# Mutating a minibinder against a bacterial DUF7689 domain-containing protein

The target is a bacterial DUF7689 domain-containing protein.

Target sequence: MKDRFEKEVVSILPESIKIVELPPGEKHQYNCFAYALDLHDDIEPFKDGFVYSSFVKYLLDKNELEKISEMPQKGDIVLYWNGNDLKHAGKVIDGDIVISKWSGGPLLEHSLLHVPVEYGDRIEYYRILSVSKIKQTLEQHKELNQP

Starting binder sequence: SHALSEETAEKAKKILKNEIGLPDNLIIVIFKLANGQQGEGLPIDITDPDGAFFLRLLLKVVKRNVIILRRKGLDVKVLEELEDFVDYAIGQVQ

A model of the two together, with the target as the first chain:
Amino acid sequence: MKDRFEKEVVSILPESIKIVELPPGEKHQYNCFAYALDLHDDIEPFKDGFVYSSFVKYLLDKNELEKISEMPQKGDIVLYWNGNDLKHAGKVIDGDIVISKWSGGPLLEHSLLHVPVEYGDRIEYYRILSVSKIKQTLEQHKELNQP
Amino acid sequence: SHALSEETAEKAKKILKNEIGLPDNLIIVIFKLANGQQGEGLPIDITDPDGAFFLRLLLKVVKRNVIILRRKGLDVKVLEELEDFVDYAIGQVQ
């Protein structure tokens, strides 16, 4: 099943979109926000391995992520907004190349604008100041990390 | 189905391939779906919910980029027709 899905998906992917990792098993699932915050490999700090947009917005409100107003660097976070709705997140690889997790699907490397139209057209970049601080904030404020 | 004239179809295929960078197989999928030929020889199994969901996401990527090109003024009439064509294809994937 995984091999057939991968072959079928590869046959229809634009050259700008590459599979980095196939979807993990259910116990190891993570979402785009967990990936962007470098939390996806360490699920011990939070219950289901998911980071929700409400928690990301909390981090932004508390200035735990540095907003980047100039050229983003490798490893910076890209956020996709539709109005005030935070729709998606990824990590900058090089220029306008992004790596991001698409829902329960694969981890993909793709062009900045090669994302679904519903993710909106407002893009912002941020930099992680401290992953350990983000983990600490998540542990202290788990109630803010909800759908 | 949402038919394109032969001339518009050829221009649309060139835009999808050369401006957006789609592989031939995805272009074929778009045309089969928009012409009402869903389920006939598609390179991805759309009866599998994961395949259908991912294909819908890819078609929405195509729609985004058609809109971007139309807003830049590239072949506006062709791209307006192509946008509707892609929308119809999206509607064929449950």
């Amino acid at each position: 099943m995984k091999d057939r899905f991968e072959k079928e998906v590869v046959s229809i992917l634009p050259e700008s979109i590459k599979i980095v990792e196939l979807p993990p098993g259910e116990k190891h699932q993570y979402n785009c926000f967990a990936y962007a915050l470098d939390l996806h490999d360490d699920i011990e700090p939070f219950k289901d391995g998911f980071v929700y947009s409400s928690f990301v917005k909390y981090l932004l409100d508390k200035n735990e992520l540095e907003k980047i107003s100039e050229m983003p660097q490798k490893g910076d976070i890209v956020l996709y907004w539709n109005g005030n709705d935070l729709k998606h997140a990824g990590k900058v690889i090089d220029g306008d190349i992004v790596i991001s997790k698409w829902s329960g699907g694969p981890l993909l490397e793709h062009s900045l604008l090669h994302v679904p139209v519903e993710y909106g057209d407002r893009i912002e970049y941020y930099r992680i100041l401290s992953v350990s601080k983000i983990k600490q904030t998540l542990e202290q404020h788990k109630e803010l990390n909800q759908p | 189905s949402h038919a394109l004239s032969e001339e518009t179809a050829e221009k649309a295929k060139k835009i999808l391939k050369n401006e957006i960078g789609l592989p031939d197989n995805l272009i074929i999928v778009i045309f089969k779906l928009a012409n009402g030929q869903q389920g006939e020889g598609l390179p991805i199994d759309i009866t599998d919910p994961d395949g259908a969901f991912f294909l819908r996401l890819l078609l929405k990527v195509v729609k985004r980029n058609v809109i971007i090109l139309r807003r830049k003024g590239l072949d506006v009439k062709v791209l307006e027709e192509l946008e509707d064509f892609v929308d119809y294809a999206i509607g064929q994937v449950q």

Every structure and every verdict on binding here comes from computation rather than experiment.

## Helix 3 and the loop before it

The first mutation changes Arg64 to Asn in the binder's helix 3, and the predicted outcome for binding is an improvement. Arginine hydrogen-bonds to the target backbone at Leu113, Pro116 and Gly120 and lies against Val115 and Val117. Asparagine bonds to the backbone at Leu113 and Val115 and rests on Pro116 and Val117. A short amide may match this loop with less flexibility to give up. The mutant becomes the reference, the design against which the next mutants are compared.

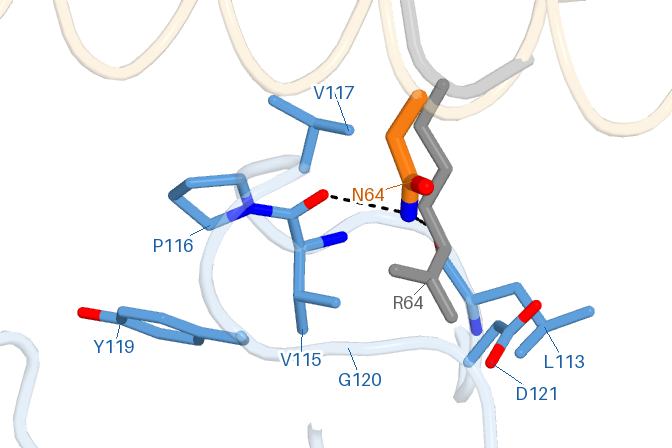
Arg64 to Asn beside Leu113, Val115, Pro116, Val117 and Gly120, with the old side chain gray, the new one orange and the target's residues blue. Dashes in these pictures mark polar contacts in a single prediction; some don't hold up in repeat predictions, and the text doesn't count them.

For the Leu55 to His mutant, also in helix 3, predicted binding deteriorates. Leucine only grazes the target's Ile12. Histidine packs against it, but the binder's Pro43 loses its own contact with Ile12. A polar ring is probably a poor partner for this hydrocarbon side chain, and Leu55 stays.

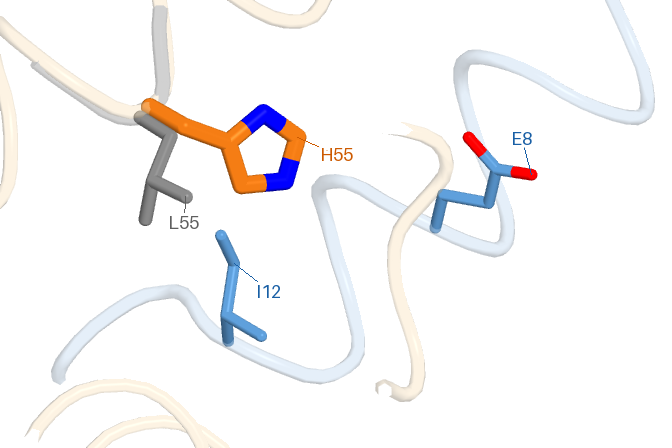
Leu55 to His, with the target's Glu8 and Ile12.

Changing Asn65 to Lys, further along the helix, reduces predicted binding. Asparagine hydrogen-bonds to the target backbone at Leu113, whereas lysine bonds to and leans on His114. The binder's Asn64 also slips off Pro116, and small packing gains at Phe53 and Phe54 do not compensate. The longer, charged chain may disturb the close fit to the target's loop, so Asn65 is kept.

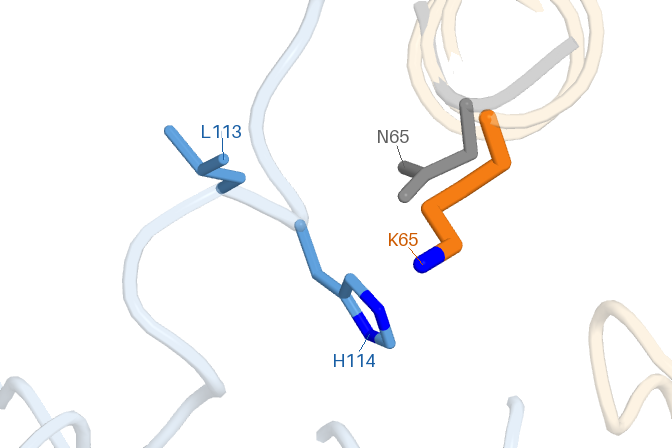
Asn65 to Lys, with the target's Leu113 and His114.

In the binder loop preceding helix 3, Ile44 is changed to Leu, and the expected outcome is essentially no change in binding. Both isomers sit against Glu8 and Ile12 of the target's N-terminal helix, which suggests that the position of the branch matters little. The reference retains isoleucine.

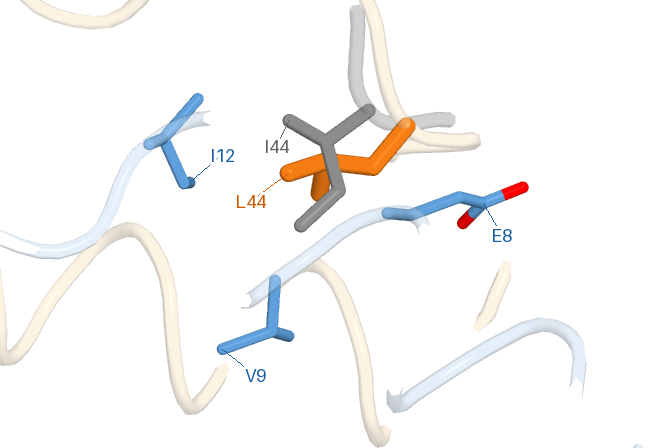
Ile44 to Leu, with the target's Glu8, Val9 and Ile12.

With Lys60 to Ile in helix 3, modelled binding deteriorates sharply. Lysine lies along the target's Pro116 and Glu118, forms a salt bridge with Glu118 and makes a backbone-to-backbone hydrogen bond with Val117. Isoleucine touches Pro116 and Val117 but loses that hydrogen bond and all contact with Glu118. The binder's Asn65 also loses its bond to Leu113. A side chain branched next to the backbone may keep the helix from seating against this stretch, although this mutant alone cannot show which loss matters most. Lys60 stays.

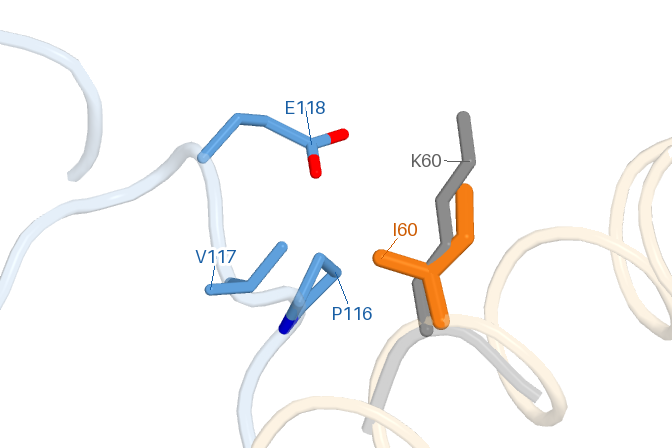
Lys60 to Ile, with the target's Pro116, Val117 and Glu118.

Back in the binder's loop, Asp45 to Glu leaves predicted binding much as it was. In the reference model, aspartate only brushes the target's Glu8, and glutamate finds no lasting partner. Lengthening the acidic side chain appears to offer nothing, and the mutation is not adopted.

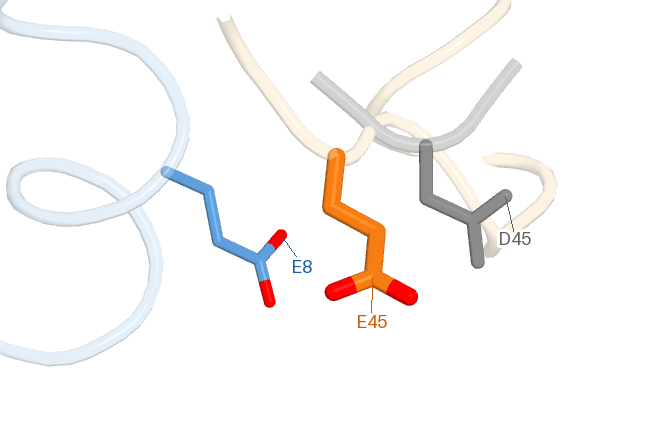
Asp45 to Glu, with the target's Glu8.

## Facing the target's N-terminal helix

The next mutation is Asn25 to Glu in the binder's helix 2, and the computed outcome is no appreciable change in binding. Asparagine hydrogen-bonds to the backbone of the target's Ser11, while glutamate merely rests against that residue. The bond therefore seems to contribute little, and the reference is unchanged.

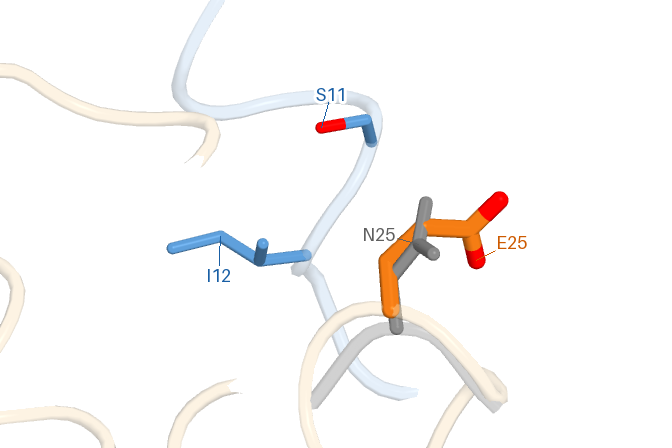
Asn25 to Glu, with the target's Ser11 and Ile12.

For the Phe54 to Leu mutant in helix 3, predicted binding holds about level. Phenylalanine covers a hydrophobic patch formed by the target's Phe5, Val9, Leu13 and Pro106. Leucine reaches only Phe5 and Val9, so an aromatic ring is apparently not required. The mutant is not carried forward.

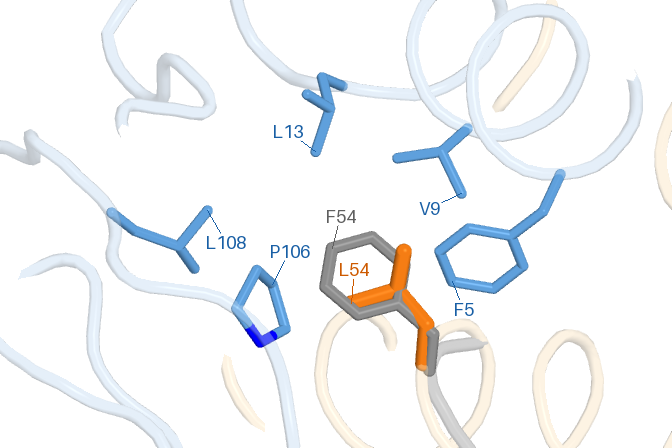
Phe54 to Leu, with the target's Phe5, Val9, Leu13 and Pro106.

At the same position, Phe54 to Met boosts predicted binding. Methionine gives up the target's Leu13 but keeps Phe5, Val9 and Pro106. Elsewhere, the binder's Gly21 gains a backbone-to-backbone hydrogen bond with Glu15, and its Asn65 gains a hydrogen bond to His114. A flexible, unbranched chain may fill the patch while letting the binder settle better than either phenylalanine or leucine allows. This mutant, which also carries Asn64, becomes the reference.

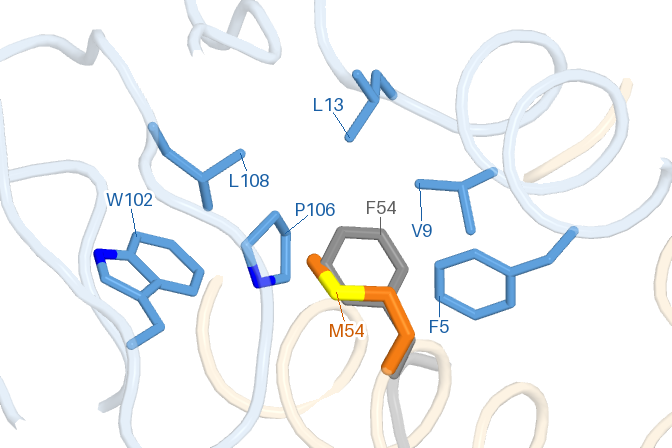
Phe54 to Met, with the target's Phe5, Val9, Leu13 and Pro106.

The binder's loop residue Ile44 is now changed to Val, with no real change in predicted binding. The smaller side chain still meets the target's Glu8 and Ile12. Taken with the leucine mutant, this suggests that several aliphatic shapes serve equally well. Ile44 remains.

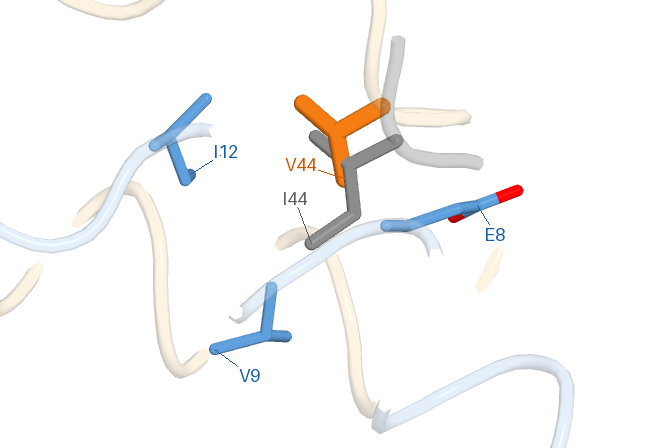
Ile44 to Val, with the target's Glu8, Val9 and Ile12.

For Gly51 to Met in helix 3, binding is expected to stay about the same. Glycine scarcely reaches the target's Phe5, while methionine spreads over Arg4, Phe5, Glu8 and Val9. The binder's Asp48 gains a salt bridge with Arg4, but its Asp50 shifts from Phe5 to Met1 and its Asn25 loses the bond to Ser11. Gains and losses may cancel, so a broader footprint need not mean a better design. Gly51 is kept.

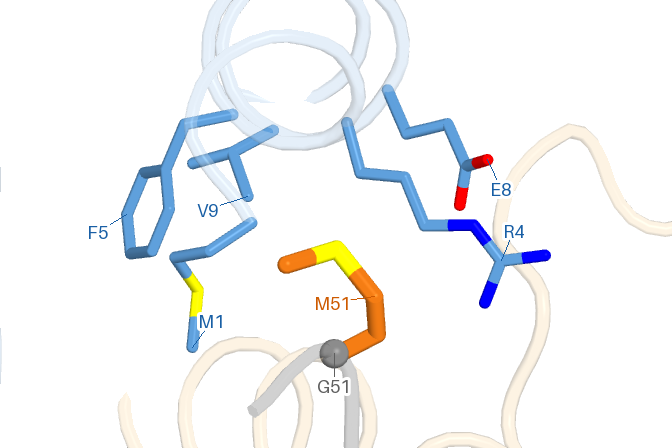
Gly51 to Met, with the target's Met1, Arg4, Phe5, Glu8 and Val9.

## Around the target's Ile12, Trp102 and Leu113–Glu118

Changing Leu57 to Phe in the binder's helix 3 reduces predicted binding. Both residues pack against the target's Trp102 and Pro116, so the contacts do not explain the decline. The rigid ring may simply be too bulky for the space, and leucine stays.

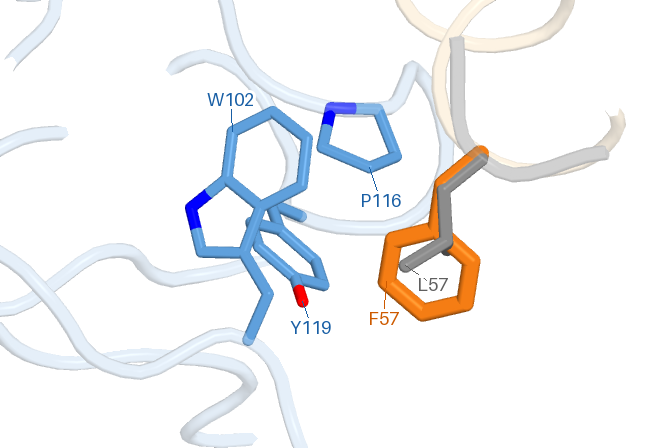
Leu57 to Phe, with the target's Trp102, Pro116 and Tyr119.

In helix 2 of the binder, Leu26 is changed to Ser, and the predicted outcome is a decline in binding. Leucine covers the target's Ile12 and Pro14. Serine still touches Ile12 and hydrogen-bonds to its backbone, but no longer reaches Pro14. The binder's Leu58 shifts from Leu13 to Pro14, and the bonds from Asn25 to Ser11 and from Asn65 to His114 disappear. The new hydrogen bond probably cannot repay the lost hydrophobic bulk. Leu26 is retained.

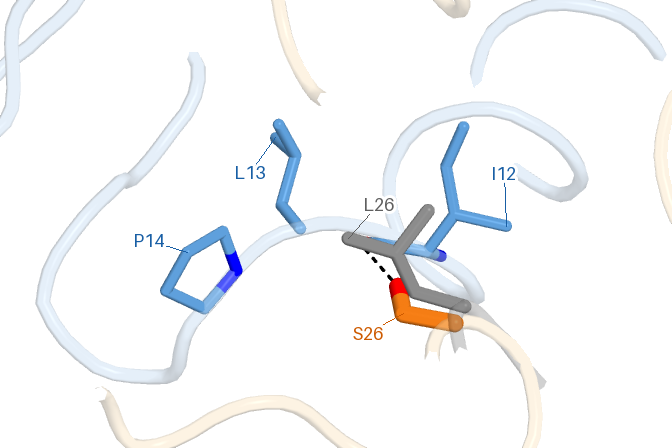
Leu26 to Ser, with the target's Ile12, Leu13 and Pro14.

For the Leu58 to Ile mutant in helix 3, modelled binding persists nearly unchanged. Either side chain lies against the target's Ile12 and Leu13, so nonpolar character seems more important than exact shape. The reference keeps leucine.

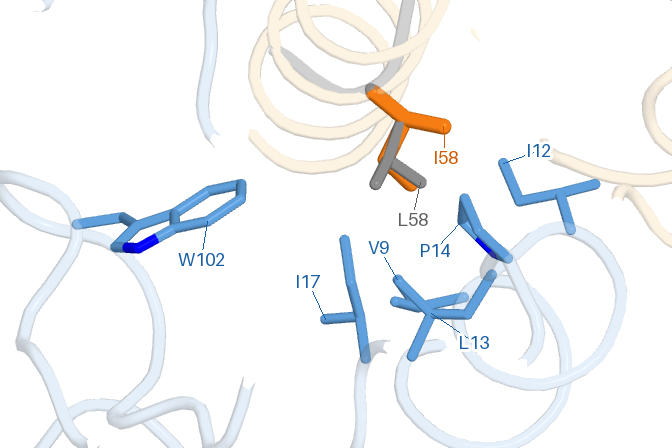
Leu58 to Ile, with the target's Ile12, Leu13 and neighbouring residues.

Lys60 to Phe, at a helix 3 position tested earlier, leaves predicted binding about where it was. Phenylalanine cannot form lysine's salt bridge with the target's Glu118, yet it lies along Pro116, Val117 and Glu118 and preserves the backbone hydrogen bond with Val117. The charge thus looks dispensable. Lysine and phenylalanine share the backbone bond and the reach to Glu118, both of which isoleucine lacks, and these are the likelier requirements. Lys60 stays.

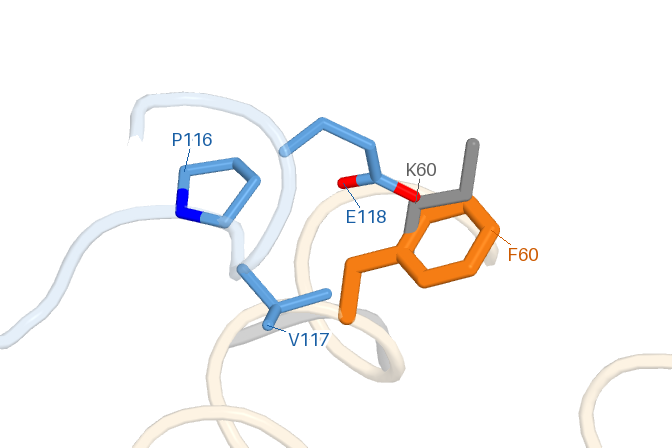
Lys60 to Phe, with the target's Pro116, Val117 and Glu118.

In the binder loop leading into helix 2, Pro23 is changed to Ser, and the expected outcome is little or no change in binding. Proline rests on the target's Ile12 and Leu13, whereas serine hydrogen-bonds to the Ile12 backbone. The binder's Asn25 and Phe53 gain some packing, while its Gly21 and Asn65 lose their bonds to Glu15 and His114. The exchange appears to be roughly even, and proline is kept.

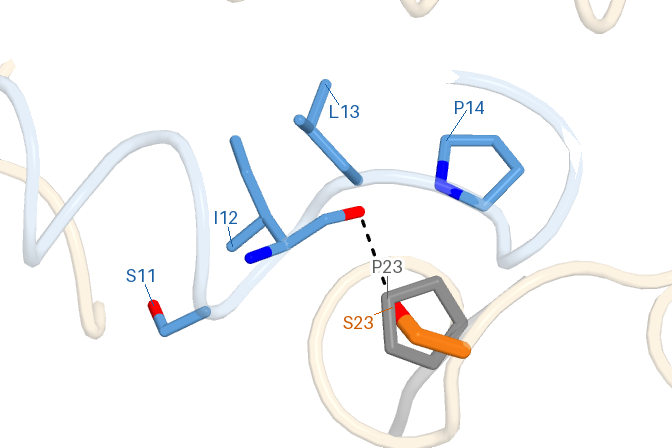
Pro23 to Ser, with the target's Ser11, Ile12, Leu13 and Pro14.

For Ile68 to Leu in helix 3, predicted binding is essentially unchanged. Each isomer packs against the target's Leu113, which seems to accept either shape. The reference retains Ile68.

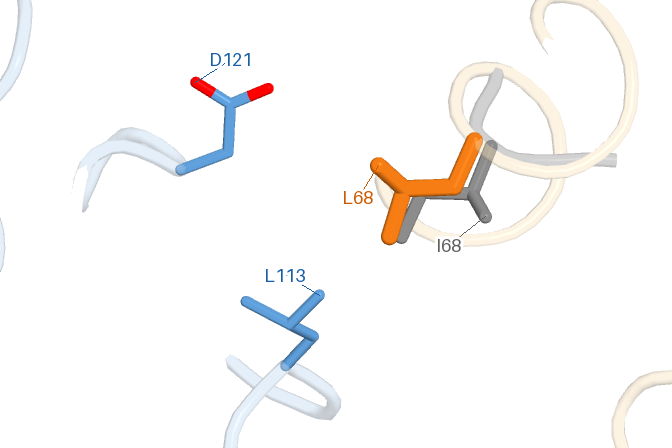
Ile68 to Leu, with the target's Leu113 and Asp121.

## The complete interface

The best design carries two mutations, Arg64 to Asn and Phe54 to Met. Its predicted binding is far better than that of the starting binder, and its interface is modelled with confidence.

Final binder sequence: SHALSEETAEKAKKILKNEIGLPDNLIIVIFKLANGQQGEGLPIDITDPDGAFMLRLLLKVVKNNVIILRRKGLDVKVLEELEDFVDYAIGQVQ

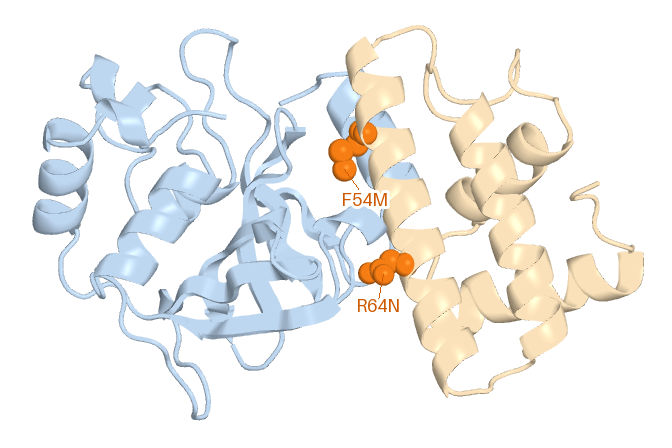
The whole final complex, with the target pale blue, the binder pale orange and the side chains that differ from the start as orange spheres.

The predictions favor a binder that covers the target's hydrophobic surface with medium-sized nonpolar side chains. On the patch of Phe5, Val9 and Pro106, methionine at binder position 54 does better than phenylalanine or leucine. Around the target's Ile12, Leu13 and Pro14, binder positions 26, 44 and 58 supply aliphatic packing, and the last two tolerate a change of shape, as does position 68 against Leu113. The binder's Leu57 and Val61 cover Trp102 and Pro116, although Val61 is untested.

Along the target's Leu113–Glu118 stretch, the models favor a close fit with hydrogen bonds to the backbone. Asparagine is preferred to arginine at binder position 64 and to lysine at 65. Position 60 appears to need a side chain, charged or not, that reaches Glu118 and allows the backbone bond with Val117. The final model also has salt bridges from the binder's Asp45 to Arg4 and from its Arg71 to Asp121, but no mutant establishes their worth.

The predictions argue most strongly against isoleucine at binder position 60. They also disfavor an aromatic ring at 57 and the polar replacements tried for the leucines at 26 and 55. Extra contacts alone, as with methionine at 51, bring no expected gain in binding.